The binder covers a broad stretch of β-sheet on its target, an organic solvent tolerance-like N-terminal domain-containing protein from Thermodesulfobacteriota. This surface offers an exposed strand edge, a hydrophobic groove and an outer face rich in lysine. The 71-residue minibinder pairs a short strand with the edge, lays its second helix in the groove and rests its first helix on the outer face.

Target sequence: MLKKGFLVMAFVFWCSLALAKEPISIKADHMEVLEKENKVIFTGHVVAKKKDFTIFADKLVVFYQLINGKREVKKIEATGKVKIKRGELLAHSEKASYFRDKDILILEGSPVIWQGDNTVKGSRITFYLSEERYVAESDPSERAEAILFTE

Starting binder: SVNYEGLSDEELREVVNEEIESYNEENEERYIEVDGQILDPSEPTNALALEIAKQAVELLSEVLGVLAGDR

Co-folded model of the target and the binder:
């Protein structure tokens, strides 16, 4: 009786906590808003976090656009010793760029991704997220490869 | 800083993971902190930065979640 009631209360509390707004944080040495250029720039020891997502970079530039009077992000660019963790996924590169209109993520500058037992390396890795595929290039002059996501 | 030269892929994985995990163990979540100070959201320029930063972090978290196999 009491233990089952306690577990139900704990589960409901945990579910309610999981549904609350999760804190988002950014730390940087410097921040600029370039409103005429529609961008926000974070520079120096940049860390951005949400729950089990963390990204480190030297610089983070967020480009936005006005759609129906609202500001919406259109491109995100992280540069300089980029390190990413999202759950069990880890990545390292010199640059990471996300293009929202095409739903493409590009890693450049000796990118490496670790996911489970898989390691993906190249000189550039392009993720076509809406197509659930990626291309890793180890030498841009020689070849390109396409590898489908696994579930 | 950590020297990445000569590391195998598995060694590099361990270094990157440890750097992030150590940071997260020592640091609490915050909204936006610049030069050691939390931005005042009542200032219009800071409110804009907060709005855009929150969208950007949410978007990146979702994108990397797709790559991590989160459905």
């Amino acid at each position: 009786m009491l233990k089952k009631g306690f577990l139900v209360m704990a589960f409901v509390f945990w579910c309610s906590l999981a549904l609350a707004k999760e804190p988002i944080s950014i730390k940087a040495d410097h921040m600029e808003v370039l409103e005429k250029e529609n961008k926000v720039i974070f520079t120096g020891h940049v860390v951005a976090k949400k729950k089990d997502f963390t990204i480190f970079a030297d610089k983070l530039v967020v480009f936005y656009q006005l759609i129906n009077g609202k500001r919406e992000v259109k491109k995100i660019e992280a540069t300089g010793k980029v390190k990413i963790k999202r759950g069990e996924l880890l990545a390292h590169s010199e640059k990471a760029s996300y293009f929202r209109d095409k739903d493409i993520l590009i890693l450049e500058g000796s990118p490496v991704i670790w996911q489970g037992d898989n390691t993906v390396k190249g000189s550039r890795i392009t993720f076509y997220l809406s197509e659930e595929r990626y291309v890793a290039e180890s030498d841009p002059s020689e070849r390109a490869e396409a590898i489908l996501f696994t579930e | 800083s950590v020297n990445y030269e000569g590391l195998s892929d598995e060694e590099l994985r361990e270094v990157v993971n440890e750097e992030i995990e150590s940071y997260n163990e020592e640091n609490e979540e915050r909204y936006i902190e610049v030069d050691g100070q939390i931005l005042d959201p009542s200032e219009p320029t800071n409110a804009l930065a907060l709005e855009i930063a929150k969208q950007a972090v949410e978007l990146l978290s979702e994108v990397l979640g797709v790559l991590a196999g989160d459905r």

All structures and binding changes here are computed predictions, and none has been confirmed by measurement. Each mutant is made from, and compared with, the working design, meaning the best sequence so far.

## Mutant 1: T45V and R71K

Binder T45, in the second helix, rests against target V33, and binder R71, at the tail, touches target E151. Do T45V and R71K together raise, lower or preserve binding?

Result: They are predicted to preserve it, and the working design stays as it is. Valine, similar in shape to threonine, keeps the contact with target V33. The new lysine finds no steady partner, which suggests that the tail contact matters little.

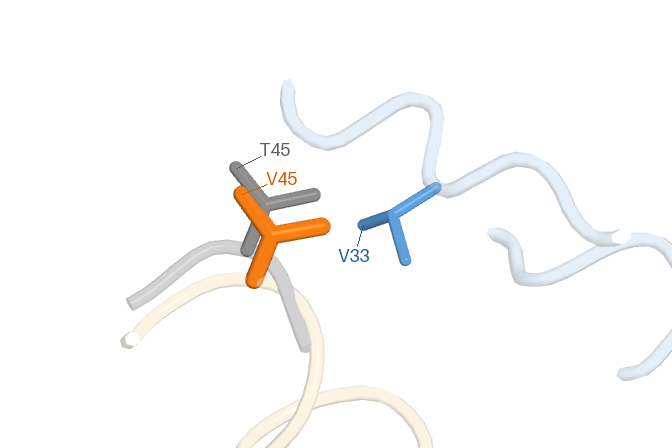
T45V beside target V33, with the old side chain in gray, the new one in orange and target residues in blue. Throughout, dashed lines are the polar contacts of just the one model drawn; the text counts only contacts that most of the models share.

## Mutant 2: E33M and Q55H

In the binder's strand, E33 pairs its backbone with target I26 and A28 and touches K27. In the second helix, Q55 hydrogen-bonds to the backbone of target R71 and V73. Is binding better or worse with E33M and Q55H?

Result: Neither; modelled binding looks about equal, so the pair is set aside. M33 keeps the same contacts, probably because strand pairing relies on the backbone. H55 loses the hydrogen bonds and only grazes its neighbors, while binder N27 gains a bond to target K27.

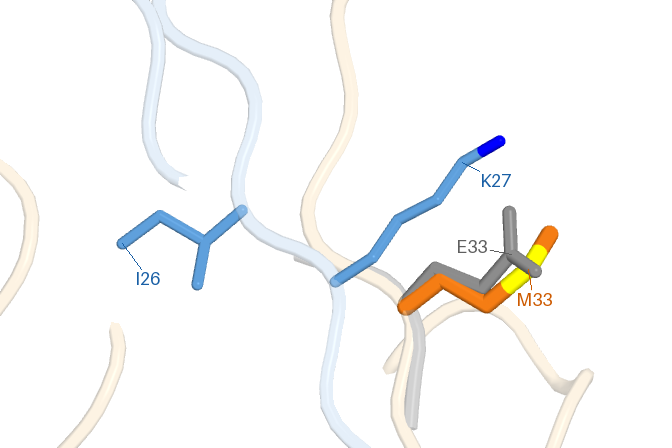
E33M with target I26 and K27.

## Mutant 3: E29G

Binder E29, in the loop leading into the strand, leans on target P23. Should E29G go into the next round of design?

Result: It is optional, since predicted binding seems unaffected, and it is not kept. Glycine only brushes target P23 and S25, so the glutamate side chain appears dispensable in this design.

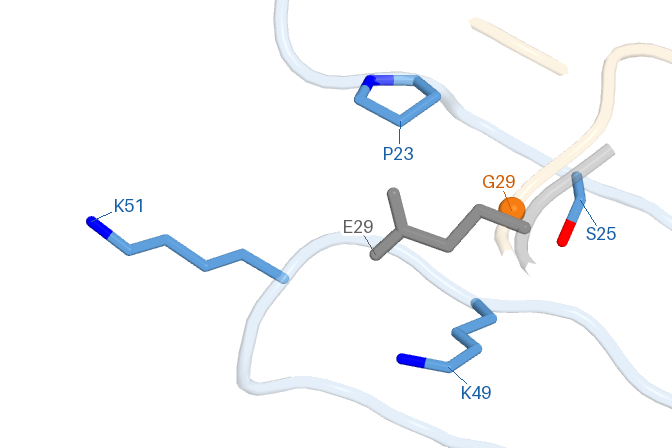
E29G with target P23, S25, K49 and K51.

## Mutant 4: Y23W and D70E

Binder Y23, just after the first helix, lies against target V47, K49 and F56. In the binder's tail, D70 forms a salt bridge with target R86. Does binding go down after Y23W and D70E?

Result: No, it is computed to stay level, and neither replacement is retained. Tryptophan keeps the tyrosine's partners and also reaches target K27, but the larger ring brings no evident benefit. E70 maintains the salt bridge while coming close to the like charge of target D52.

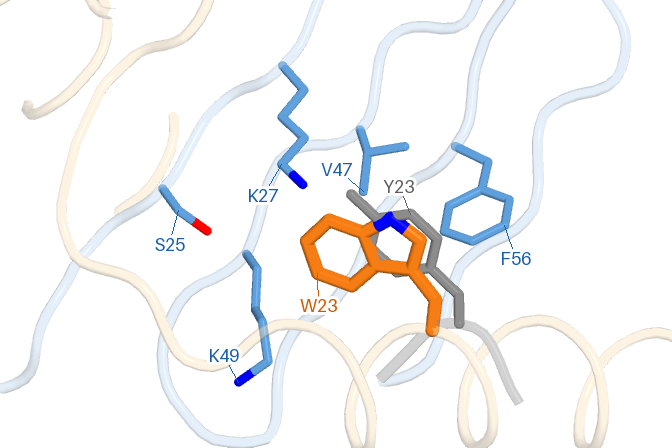
Y23W with target S25, K27, V47, K49 and F56.

## Mutant 5: I20F and E29I

Binder I20, in the first helix, nestles among target T54, F56, K83, I84 and K85, and binder E29 touches target P23. Is the I20F and E29I mutant worth pursuing?

Result: Not for binding, which is predicted to be unchanged, so the working design stands. F20 adds target L90 to its contacts, while I29 hardly meets the target. Binder N17 and E21 lose their polar links to target K85, which may offset the extra packing.

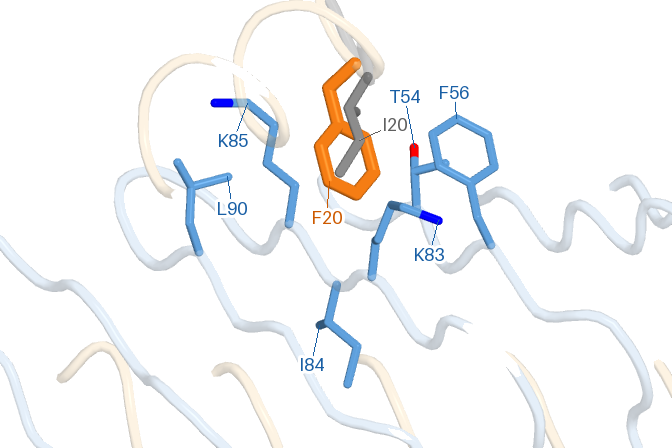
I20F with target T54, F56, K83, I84, K85 and L90.

## Mutant 6: Y23D

The ring of binder Y23 covers target V47, K49 and F56. Would Y23D be likely to compromise the binder's hold?

Result: Unlikely; the hold is predicted to tighten, and Y23D enters the working design. Aspartate forms a salt bridge and a backbone hydrogen bond with target K49 and still touches F56. Farther along, binder E29 now pairs its backbone with target I24. A negative charge seems to suit this lysine better than either tyrosine or tryptophan does, and the added strand pairing may also help.

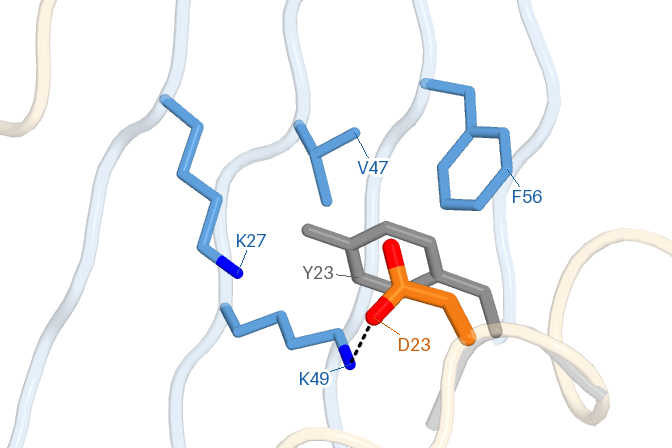
Y23D with target K27, V47, K49 and F56.

## Mutant 7: I52Y

Binder I52 points from the second helix into the groove, against target V40, V62, Y64 and R71. Does I52Y raise, lower or preserve binding?

Result: It lowers predicted binding sharply and is discarded. Tyrosine gains a hydrogen bond to target R71 but loses contact with V62, and binder E29 loses its pairing with target I24. The pocket probably fits a compact hydrophobic side chain much better than a long ring with a polar tip.

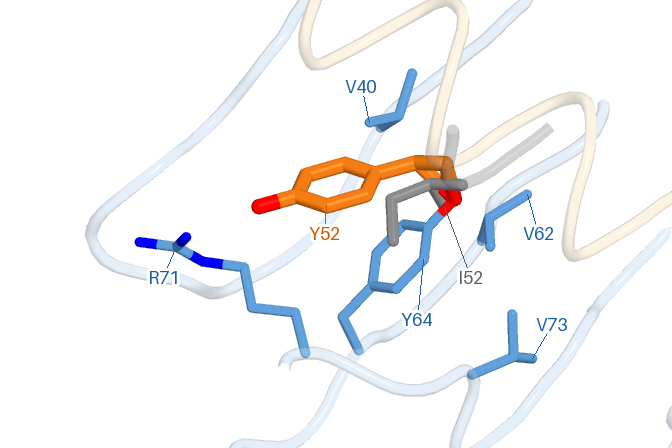
I52Y with target V40, V62, Y64, R71 and V73.

## Mutant 8: E29G alongside D23

With D23 in place, binder E29 meets the target through backbone pairing with I24. Does E29G leave binding better or worse in this setting?

Result: Better, according to the prediction, and E29G joins the working design. Glycine keeps the pairing, and binder I32 gains contact with target I26. The same replacement is neutral in mutant 3, where this pairing is absent, so glycine's flexibility may pay off only once the loop lies against the target strand.

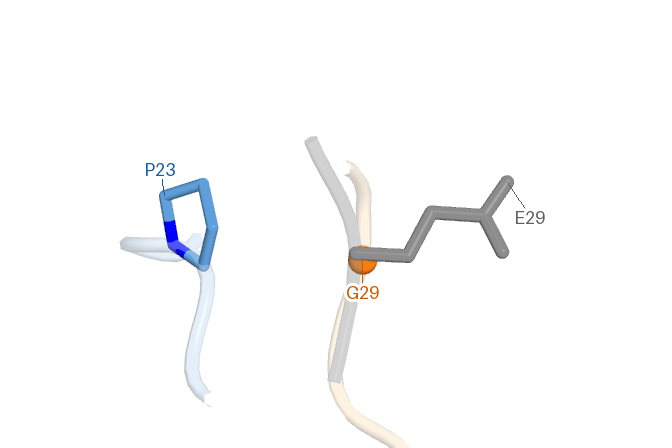
E29G with target P23.

## Mutant 9: L12V

Binder L12, in the first helix, sits against target W114. Should L12V go into the next round?

Result: It is optional; computed binding seems unaffected, and leucine stays. Valine still reaches target W114, so a smaller hydrophobic side chain appears sufficient.

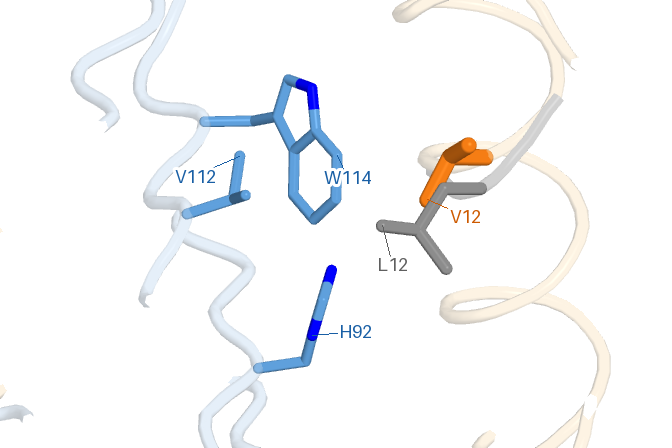
L12V with target H92, V112 and W114.

## Mutant 10: I20T and L48P

Binder I20 fills the patch formed by target T54, F56, K83, I84 and K85. Binder L48, in the second helix, touches target V33, E35, Y64 and R71. Does binding go down after I20T and L48P?

Result: Yes, it is predicted to fall, and both are dropped. T20 loses target T54 and I84, and P48 loses target Y64. Threonine offers less hydrophobic surface and proline tends to disturb helices, so either or both could be responsible.

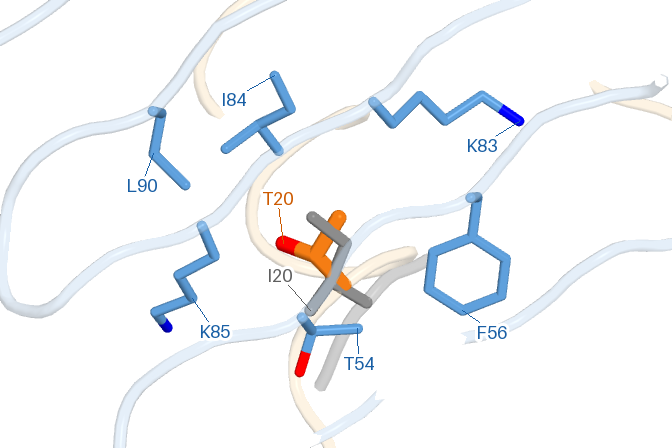
I20T with target T54, F56, K83, I84, K85 and L90.

## Mutant 11: E58V

Binder E58, in the second helix, touches target I24. Is E58V worth pursuing?

Result: Not for binding, which is modelled as unchanged, so glutamate remains. Valine touches target K50 instead, apparently trading one modest contact for another.

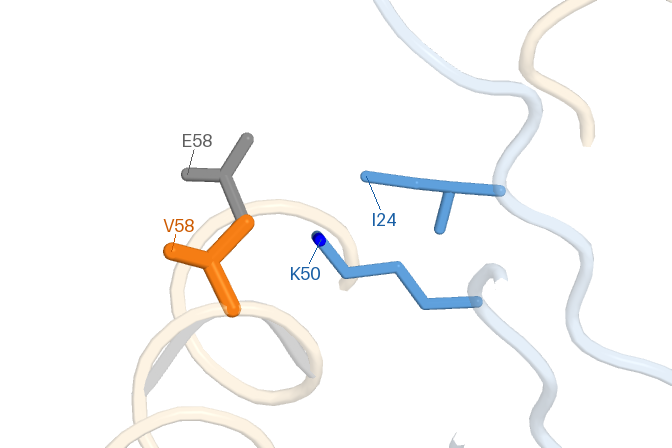
E58V with target I24 and K50.

## Mutant 12: D23Y and S61A

Binder D23 holds target K49 through a salt bridge and a backbone hydrogen bond, and touches F56. Binder S61, in the second helix, contacts target K50 and F53 and hydrogen-bonds to R86. Would D23Y with S61A compromise the hold?

Result: Yes, the predicted hold is weaker, and the working design keeps D23 and S61. Tyrosine regains target V47 but gives up the polar links to K49. Alanine keeps the backbone bond to target R86 but loses the side-chain bond and the K50 contact. Losing the salt bridge is a plausible cause, given mutant 6, though S61A may contribute.

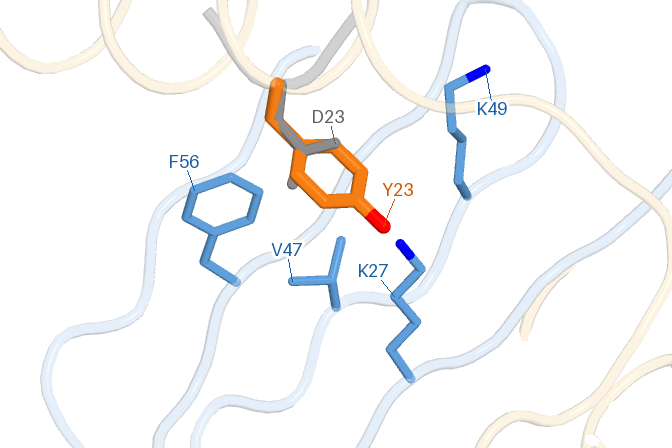
D23Y with target K27, V47, K49 and F56.

## Mutant 13: N17W

Binder N17, in the first helix, hydrogen-bonds to target K85 and touches L90. Does N17W raise, lower or preserve binding?

Result: It is expected to preserve it, and is not adopted. Tryptophan lies against both target residues, and its wider surface may make up for the lost hydrogen bond.

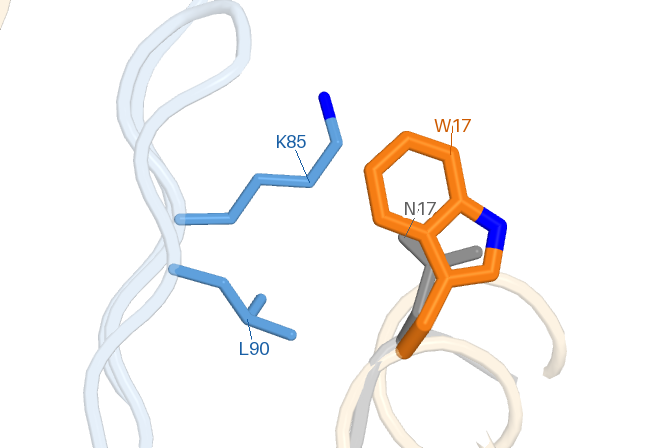
N17W with target K85 and L90.

## Mutant 14: N24E

Binder N24, in the loop after the first helix, makes only glancing contact with target K49. Is binding better or worse with N24E?

Result: Worse in the prediction, so asparagine stays. Glutamate also just skims target K49, so the local contacts do not explain the drop. In the first helix, binder V16, N17 and I20 lose contact with target W114, L90 and I84 respectively, which may reflect a shift of the helix.

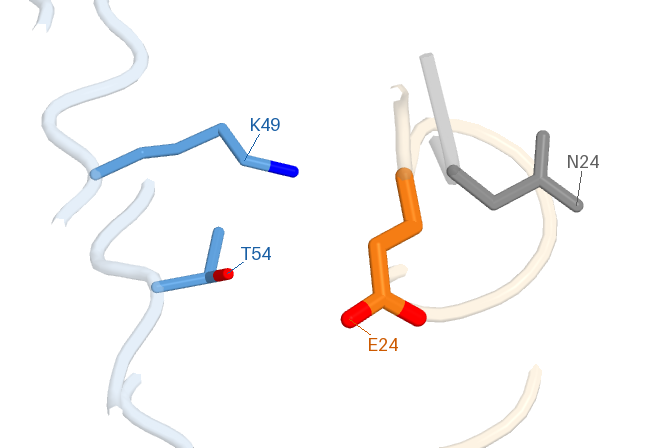
N24E with target K49 and T54.

## Mutant 15: D35N

Binder D35, just past the strand, pairs its backbone with target A28. Should D35N go into the next round?

Result: It is optional, with predicted binding about the same, and it is left out. Asparagine makes the same backbone bond, which suggests that the charge here is unimportant.

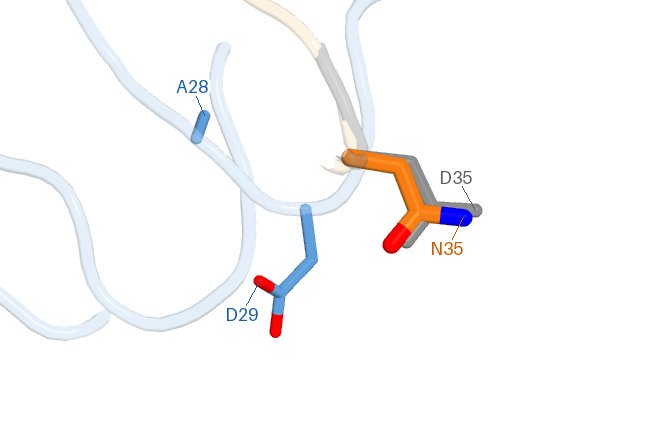
D35N with target A28 and D29.

## Mutant 16: N27V and K54V

Binder N27, in the loop before the strand, touches and hydrogen-bonds to target S25. Binder K54, in the second helix, rests on target I24. Does binding go down after N27V and K54V?

Result: No, it is predicted to go up, and both enter the working design. V27 gives up the hydrogen bond but nestles against target P23, I24, S25 and K49, while V54 stays on I24. Binder E25 also gains a backbone hydrogen bond to target K49. The valines may form a better hydrophobic cover around target I24, though neither is tested alone.

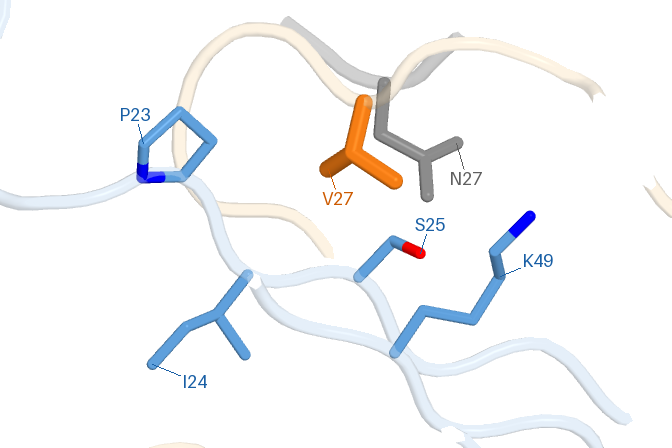
N27V with target P23, I24, S25 and K49.

## What this target wants

The best design overall carries Y23D, N27V, E29G and K54V. It is predicted to bind far better than the start, and its interface is modelled with confidence.

Final binder: SVNYEGLSDEELREVVNEEIESDNEEVEGRYIEVDGQILDPSEPTNALALEIAVQAVELLSEVLGVLAGDR

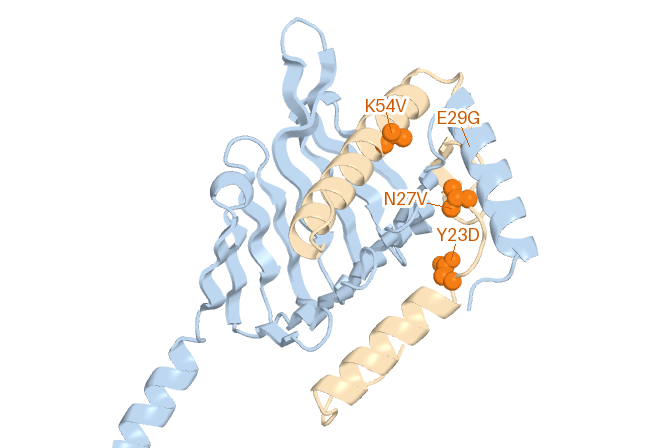
The whole final complex, with the target in pale blue, the binder in pale orange and the side chains that differ from the start as orange spheres.

In the groove, the predictions favor a hydrophobic face on the binder's second helix, including L48, I52, V57, L60 and L64, although most of these positions are not varied here. Position 52 strongly prefers compact isoleucine to tyrosine. On the outer face, the models favor a sizeable hydrophobic residue at binder position 20, while positions 12 and 17 tolerate the replacements tried. Along the strand edge, binder positions 33 and 35 bond through their backbones and accept other side chains.

Most of the favored replacements lie in the loop between the binder's first helix and its strand. The predictions prefer aspartate at 23, facing target K49, and glycine at 29 once that aspartate is present. They also favor valines at binder positions 27 and 54, taken together, around target I24.

The same predictions advise against tyrosine at binder position 52 and glutamate at 24. They also disfavor threonine at 20 combined with proline at 48, and giving up D23 and S61 together.